The starting design is a nanobody, modelled with its three CDR loops and part of its framework against the large ribosomal subunit protein uL11 of Methanospirillum hungatei JF-1, or possibly one domain of it. All structures and binding effects described here are computed, not measured in a laboratory.

The target sequence: MAEVVEVLVPGGKATAGPPLGPALGPLGINVKAVVDEINKKTASFNGMQVPVRVEVDEKKNFTISVGIPPTTALIMKEAGVEKGSGEPNTKIVGDVPLEAAVTIAKMKLDDMLSYDLKNAVKEVVGTCVSLGITVSGKKPKDMLKEIDSGAHDAVLVG

The starting nanobody: EVQLVESGGGLVQPGGSLRLSCAASGGTISSGQMGWFRQAPGKEREFVAAIYPATGNTAYADSVKGRFTISADNSKNTAYLQMNSLKPEDTAVYYCAKARTFGRRDWGQGTLVTVSS

Predicted structure:
């Protein structure tokens, strides 16, 4: 029976410490080999949190799959910030253009149940609320109203 | 991996209403998208509705828009599907789903809804 470990790691900068070491050590595999392969496969994400799935078979071979980074991580990269706001309603820490939110939404479609770009964009914009990040200079809640009214449908096709 | 348990299915007359529940354990519903699918006998499983519990954003299949409402209660870790104005073609096993990374989904065992005179 295969064992599966799924964790978020900083792309290209994973270590044998937590969360990988404690998760993988009991499986009796070479944790350093796993870390090296993770860093090889996630190098392009350099520092961004990225989901990684490690499957270990009965013969202690491992297979590594790399997922799509969390929406929060993608937004923070676009805004150039390392942390969301501690007071998102009053402390704005960044801005992303709506076009970037569309690009992020397109990346996330395969992880959605509905495969609906407009709803995917709304989820990206809605996530900006908790991060304290504006969208094209507007509060995320105001941008959501514009999207719902159809004001941006031309850029949401597709 | 999140465990999903549906409830609330049953027999109902056309025009009637049912409310389905999907209780989650082993993970939070607010970490992704929750939804409902249905499968009638001899047909493929089809999308019904979805919600992002963290933001409240919803999506519906055209065949259920205006009749079904999806909602979530994050404090109870539960998603709901309110089904109104039910029709015989709504008869199906309804499955709760949670979206996961890597394009995967956690599925419940299903709850049968029969709409019949």

Numbering is sequential along each chain and follows no antibody scheme. The binder's Gln33, Phe37, Ala50, Ala99 and Arg105 surround Leu113 in a target loop. CDR2 lies along the target helix carrying Lys122 and Glu123, while Phe102 of CDR3 rests on target strands around Pro51 and Val66. Each mutant is compared with the parent sequence, the best design up to that point.

What does tryptophan in place of Gln33, in CDR1, do? The mutant is predicted to bind worse. Glutamine packs against the target's Leu113 and hydrogen-bonds to its backbone, whereas the mutant has no reliable pose. A bulky ring probably cannot reproduce that bond in the space available.

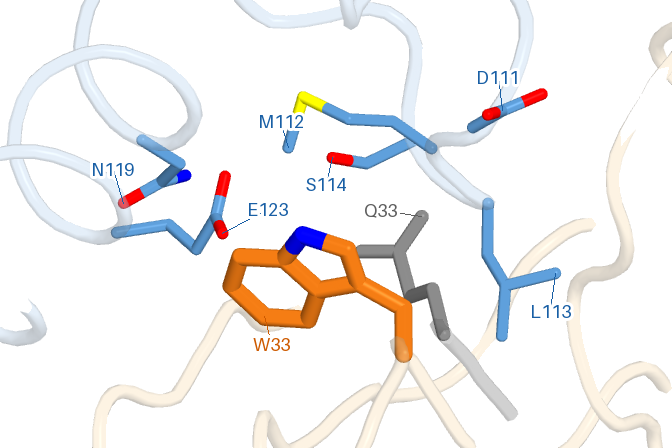
Tryptophan in place of Gln33 near the target's Leu113, with the old side chain gray, the new one orange and target residues blue. Only one of the repeated predictions is pictured each time, with dashes for its possible hydrogen bonds; the text counts only contacts that most of the models share.

What about serine in place of Asn57, with tryptophan in place of both Thr101 and Phe102? The modelled interaction gets much weaker. In the parent, Asn57 bonds to the backbone of the target's Lys122, Thr101 touches its Pro51, and Phe102 covers the strand surface. Two large rings may crowd that surface, but without a dependable pose no one swap can be blamed.

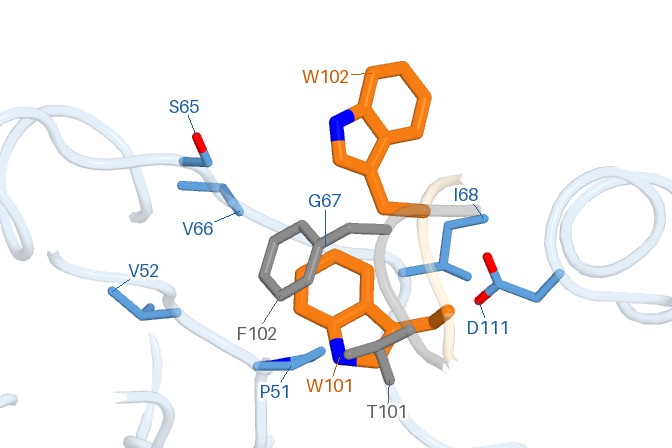
Tryptophan in place of Thr101 and Phe102, overlaid on the parent's pose near the target's Pro51 and Val66.

How does a mutant fare with glutamate in place of Asn57 and valine in place of Arg105? It is predicted to bind far worse, and its placement is uncertain. Glutamate cannot donate a hydrogen bond to the backbone of the target's Lys122, and valine may be too short to reach the target's Leu113 as arginine does. Either could be responsible.

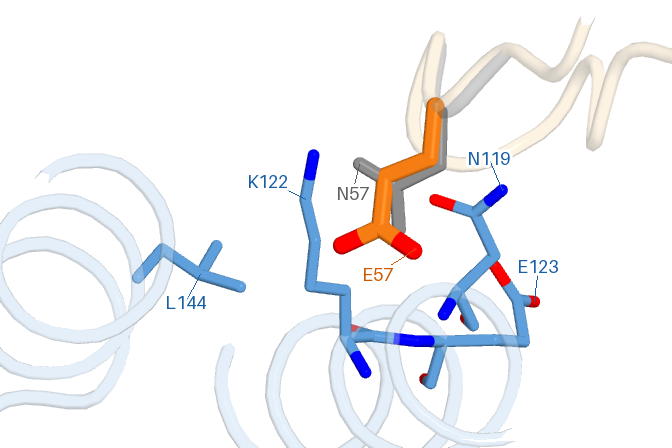
Glutamate in place of Asn57, overlaid on the parent's pose beside the target's Lys122 and Glu123.

And phenylalanine in place of Arg105 alone? This swap is predicted to diminish binding sharply, leaving no trustworthy pose. Although arginine packs on the target's hydrophobic Leu113, a rigid, nonpolar ring seems a poor substitute for this flexible, polar CDR3 side chain.

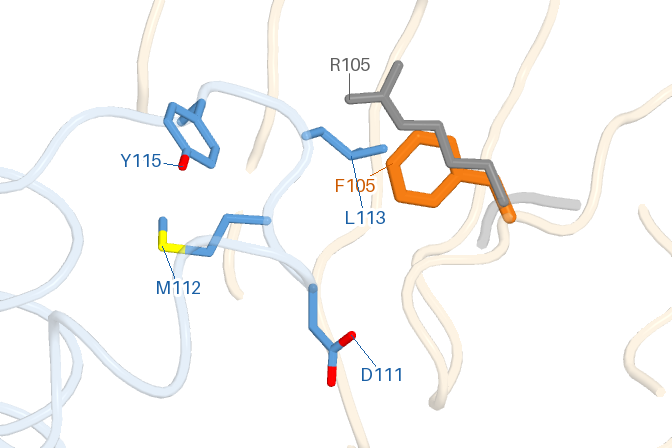
Phenylalanine in place of Arg105, near the target's Met112 and Leu113.

What follows from arginine in place of Asn57? The modelled interaction becomes far weaker, and the complex cannot be placed with confidence. The compact amide sits against the target's Lys122 and bonds to its backbone. Arginine is longer and brings a positive charge toward that lysine, so both fit and charge may be unfavorable.

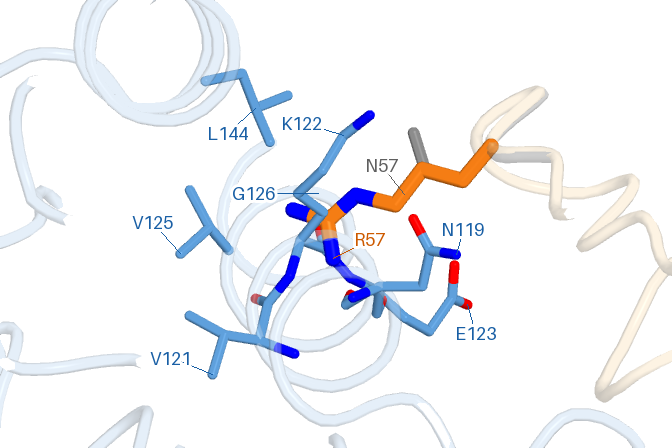
Arginine in place of Asn57, overlaid on the parent's pose by the target's Lys122 and Glu123.

What happens with glutamate in place of Gln33, phenylalanine in place of Tyr52 and lysine in place of Gly103? The mutant is predicted to bind better and becomes the parent sequence. Glu33 keeps the backbone bond to the target's Leu113, adds bonds to its Ser114 and packs on its Met112. Phe52 lies against the target's Met112 and Glu123, as tyrosine does. Lys103 retains glycine's backbone bond to the target's Asp111 and adds a salt bridge to the neighboring Asp110. A positive charge suits that acidic loop, though the gain belongs to the three swaps together.

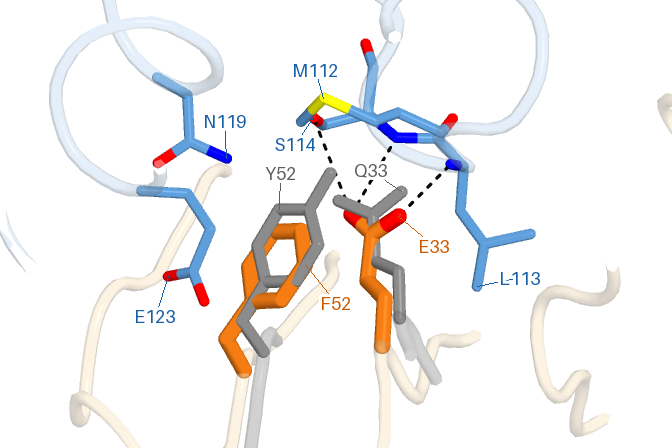
Glutamate in place of Gln33 and phenylalanine in place of Tyr52, with the target's Met112, Leu113, Ser114 and Glu123.

What is the effect of glutamate in place of Arg105? Predicted binding is essentially unchanged, and the parent stays. Arginine here bonds to the backbone of the target's Met112 and packs on its Leu113, which glutamate only grazes. The contacts do not explain why this costs so little, but a positive charge appears dispensable here.

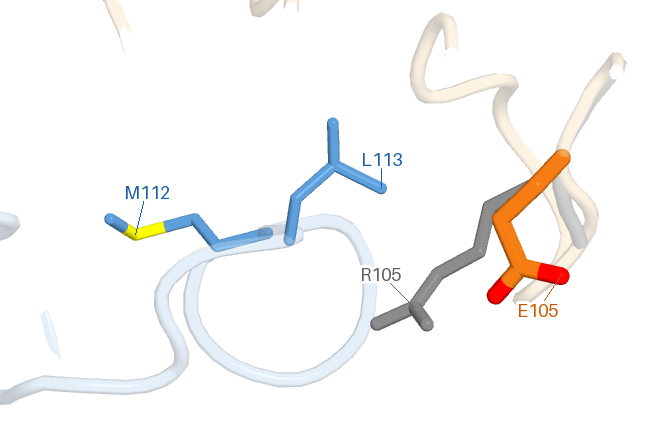
Glutamate in place of Arg105, beside the target's Met112 and Leu113.

How about valine in place of Met34, histidine in place of Arg100 and aspartate in place of Phe102? Together they are predicted to diminish binding. The first two positions make only glancing contact before and after. Phe102, however, spreads over the target's Pro51, Val52, Arg53, Ser65, Val66 and Gly67, and the small, charged aspartate gives up nearly all of this packing. That is the likeliest cause, though it is not isolated.

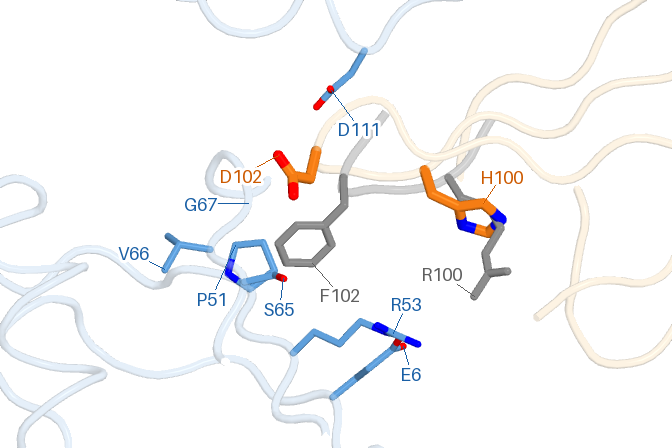
Aspartate in place of Phe102 and histidine in place of Arg100, near the target's Glu6, Pro51, Val66 and Asp111.

What does asparagine in place of Glu33 do? The modelled interaction gets much weaker, with no reliable pose. Asparagine is one carbon shorter than glutamate or glutamine, so it may fall short of the target's Leu113 backbone, which both of them reach.

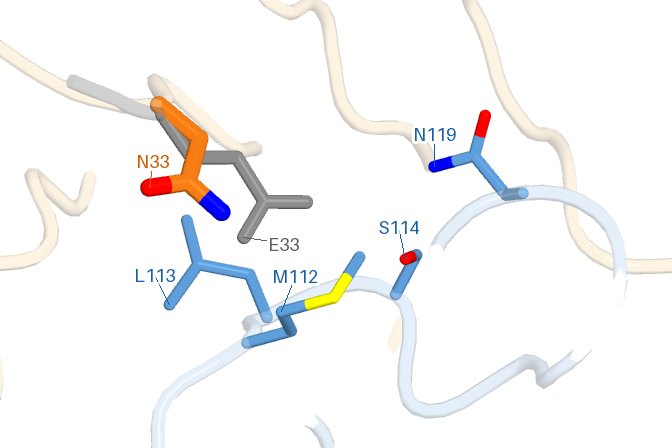
Asparagine in place of Glu33, overlaid on the parent's pose near the target's Leu113 and Ser114.

What comes of glutamine in place of Glu33 with valine in place of Met34? The pair is predicted to boost binding, and both swaps enter the parent sequence. Glutamine gives up the bonds to the target's Ser114 but holds on to its Leu113, which Val34, like methionine, only brushes. Elsewhere, the binder's Ala50 gains packing on that leucine, and the backbone of its Thr58 bonds to the target's Asn119. A subtle reseating may account for the gain, which cannot be assigned to either swap.

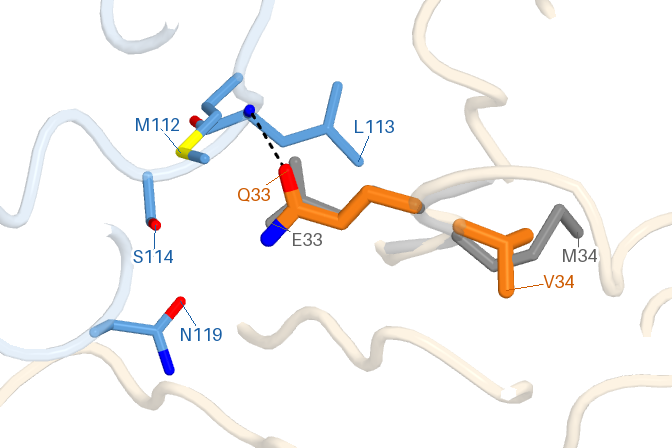
Glutamine in place of Glu33 and valine in place of Met34, with the target's Leu113, Ser114 and Asn119.

What about serine in place of Gly35 and leucine in place of Arg105? This mutant is predicted to bind much worse, and its pose is uncertain. Gly35 sits at the edge of the target's Leu113, where a side chain might intrude. Leucine, like phenylalanine, puts a nonpolar group at binder position 105, and it cannot offer arginine's side-chain hydrogen bonds. The two effects cannot be separated.

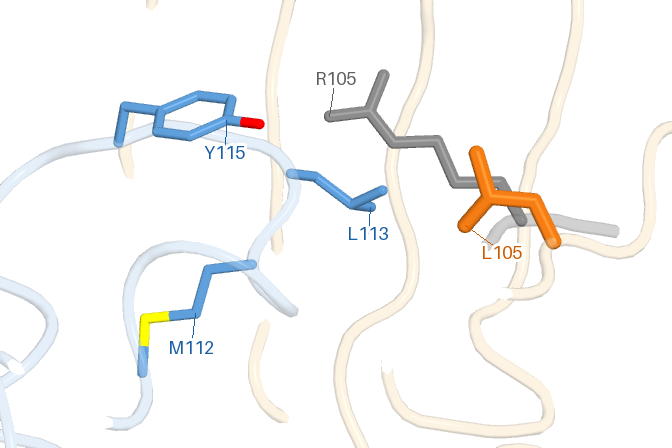
Leucine in place of Arg105, overlaid on the parent's pose near the target's Met112 and Leu113.

How do arginine in place of Gln33, tyrosine in place of Phe52 and valine in place of Thr55 work out? They are predicted to diminish binding greatly, and no dependable pose emerges. Arginine may be too long for the spot beside the target's Leu113, and valine lacks the hydroxyl that threonine offers the target's Glu123. Tyrosine, which fits in the starting design, is a less likely cause.

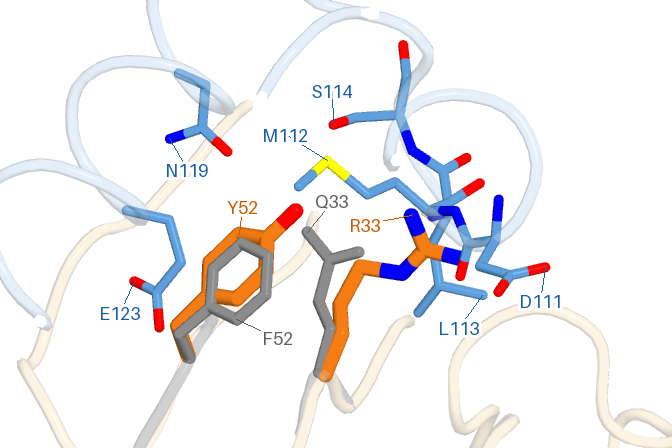
Tyrosine in place of Phe52 and arginine in place of Gln33, overlaid on the parent's pose by the target's Leu113 and Glu123.

And arginine in place of Gly35, methionine in place of Phe52 and alanine in place of Asn57? The modelled interaction is far weaker, with no credible placement. Arginine may crowd the target's Leu113, methionine removes the ring lying against its Met112, and alanine cannot make the side-chain bonds that Asn57 now forms with the target's Asn119. Any of these could contribute.

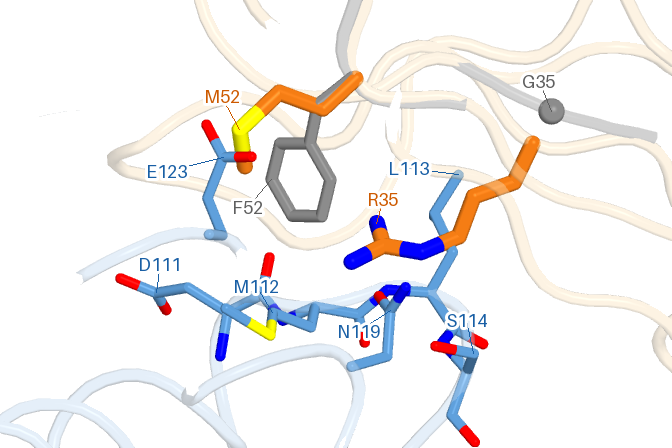
Arginine in place of Gly35 and methionine in place of Phe52, overlaid on the parent's pose near the target's Met112, Leu113 and Glu123.

What does asparagine in place of Phe52 do on its own? The mutant is predicted to bind worse. Asparagine hydrogen-bonds to the target's Glu123 but leaves its Met112, which the binder's Gln33 now touches. The binder's Asn57 also loses its bonds to the target's Asn119. One new polar contact apparently does not repay the loss of a ring that helps seat CDR2.

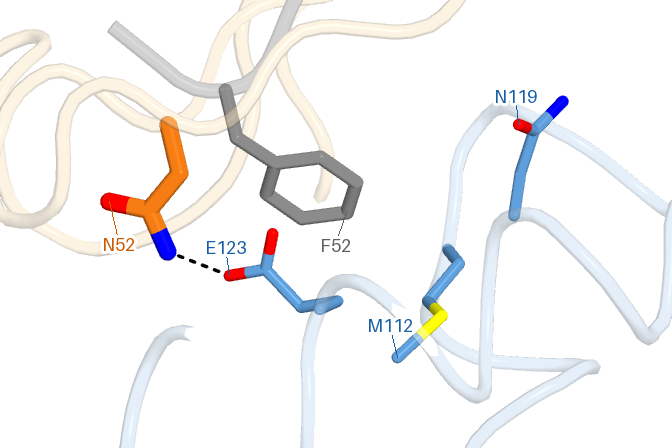
Asparagine in place of Phe52, with the target's Met112, Asn119 and Glu123.

And aspartate in place of Phe52? The modelled interaction gets weaker. Aspartate also leaves the target's Met112, and it sets a negative charge next to the target's Glu123, with which the binder's Thr55 loses contact. Repulsion may contribute, but since neutral asparagine also falls short, the missing ring is the simpler explanation.

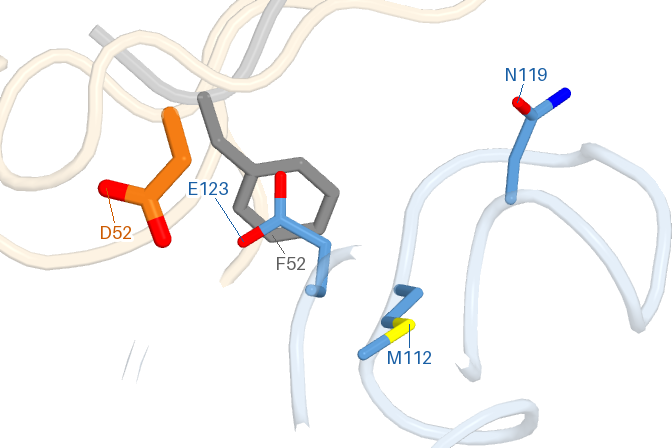
Aspartate in place of Phe52, beside the target's Met112 and Glu123.

How does serine in place of Asn57 fare as a lone swap? It is predicted to diminish binding. Asparagine bonds to both the side chain and backbone of the target's Asn119 and packs on its Lys122, while serine only skims the helix. The binder's Thr58 loses its bond to that target asparagine too. Serine seems too short and arginine too long, suggesting a need for a mid-sized polar group.

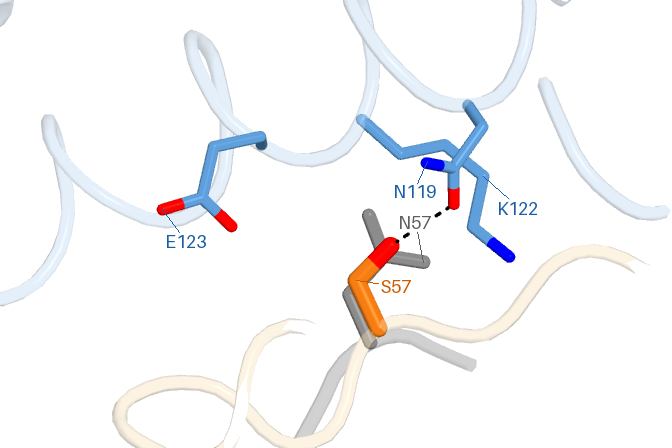
Serine in place of Asn57, near the target's Asn119, Lys122 and Glu123.

What happens with threonine in place of Ala59, in CDR2? The mutant is predicted to bind better, and the swap is kept. Threonine preserves alanine's packing on the target's Asn119 and adds a hydrogen bond to its Asp116. The hydroxyl probably helps by reaching an acceptor that a methyl group cannot use.

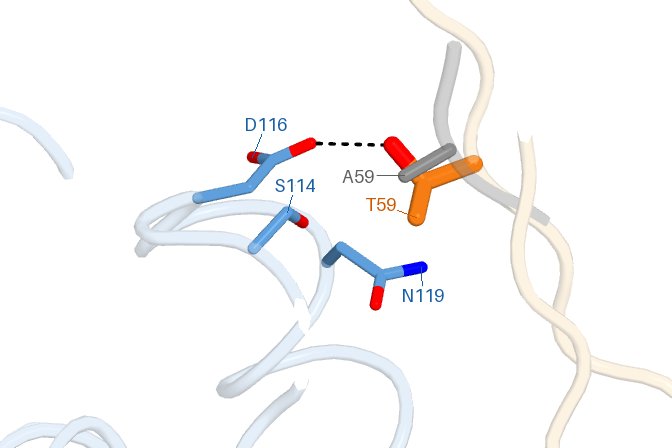
Threonine in place of Ala59, with the target's Asp116 and Asn119.

This mutant is the best design overall, with a confidently modelled interface, and is predicted to bind far better than the start. It carries Val34, Phe52, Thr59 and Lys103, with position 33 back to glutamine.

Its sequence: EVQLVESGGGLVQPGGSLRLSCAASGGTISSGQVGWFRQAPGKEREFVAAIFPATGNTTYADSVKGRFTISADNSKNTAYLQMNSLKPEDTAVYYCAKARTFKRRDWGQGTLVTVSS

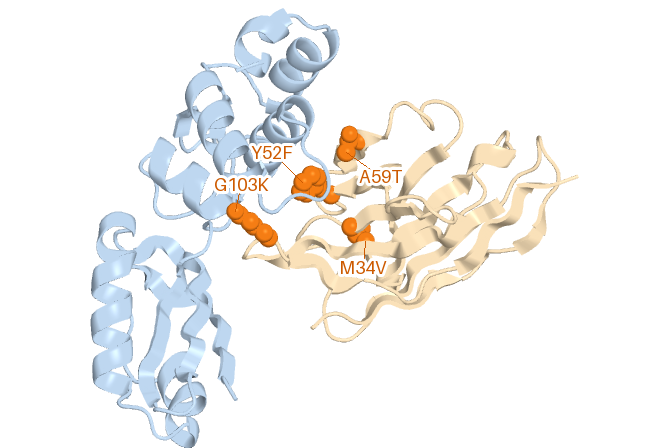
The final complex, with the target pale blue, the binder pale orange and the side chains that differ from the start as orange spheres.

The predictions favor a binder that encloses the target's Leu113, using Phe37, Phe47 and small residues at 50 and 99, with a side chain of glutamine's length at 33 bonding to the target backbone. Along the helix, they favor an aromatic ring at binder position 52 against the target's Met112 and Glu123, and modest polar groups at 55, 57 and 59 for the target's Glu123, Asn119 and Asp116. In CDR3, the favored design lays Phe102 across the strands and pairs Lys103 with the target's Asp110, and Arg100 and Arg104 with its Glu6, though none of these is tested alone.

The predictions argue against bulkier or shorter side chains at binder position 33, small polar ones at 52, arginine or serine at 57, and phenylalanine at 105, where arginine and glutamate both serve. Other nonpolar residues at 105, and replacements for Gly35 or Phe102, also look risky, although that evidence comes only from combined swaps.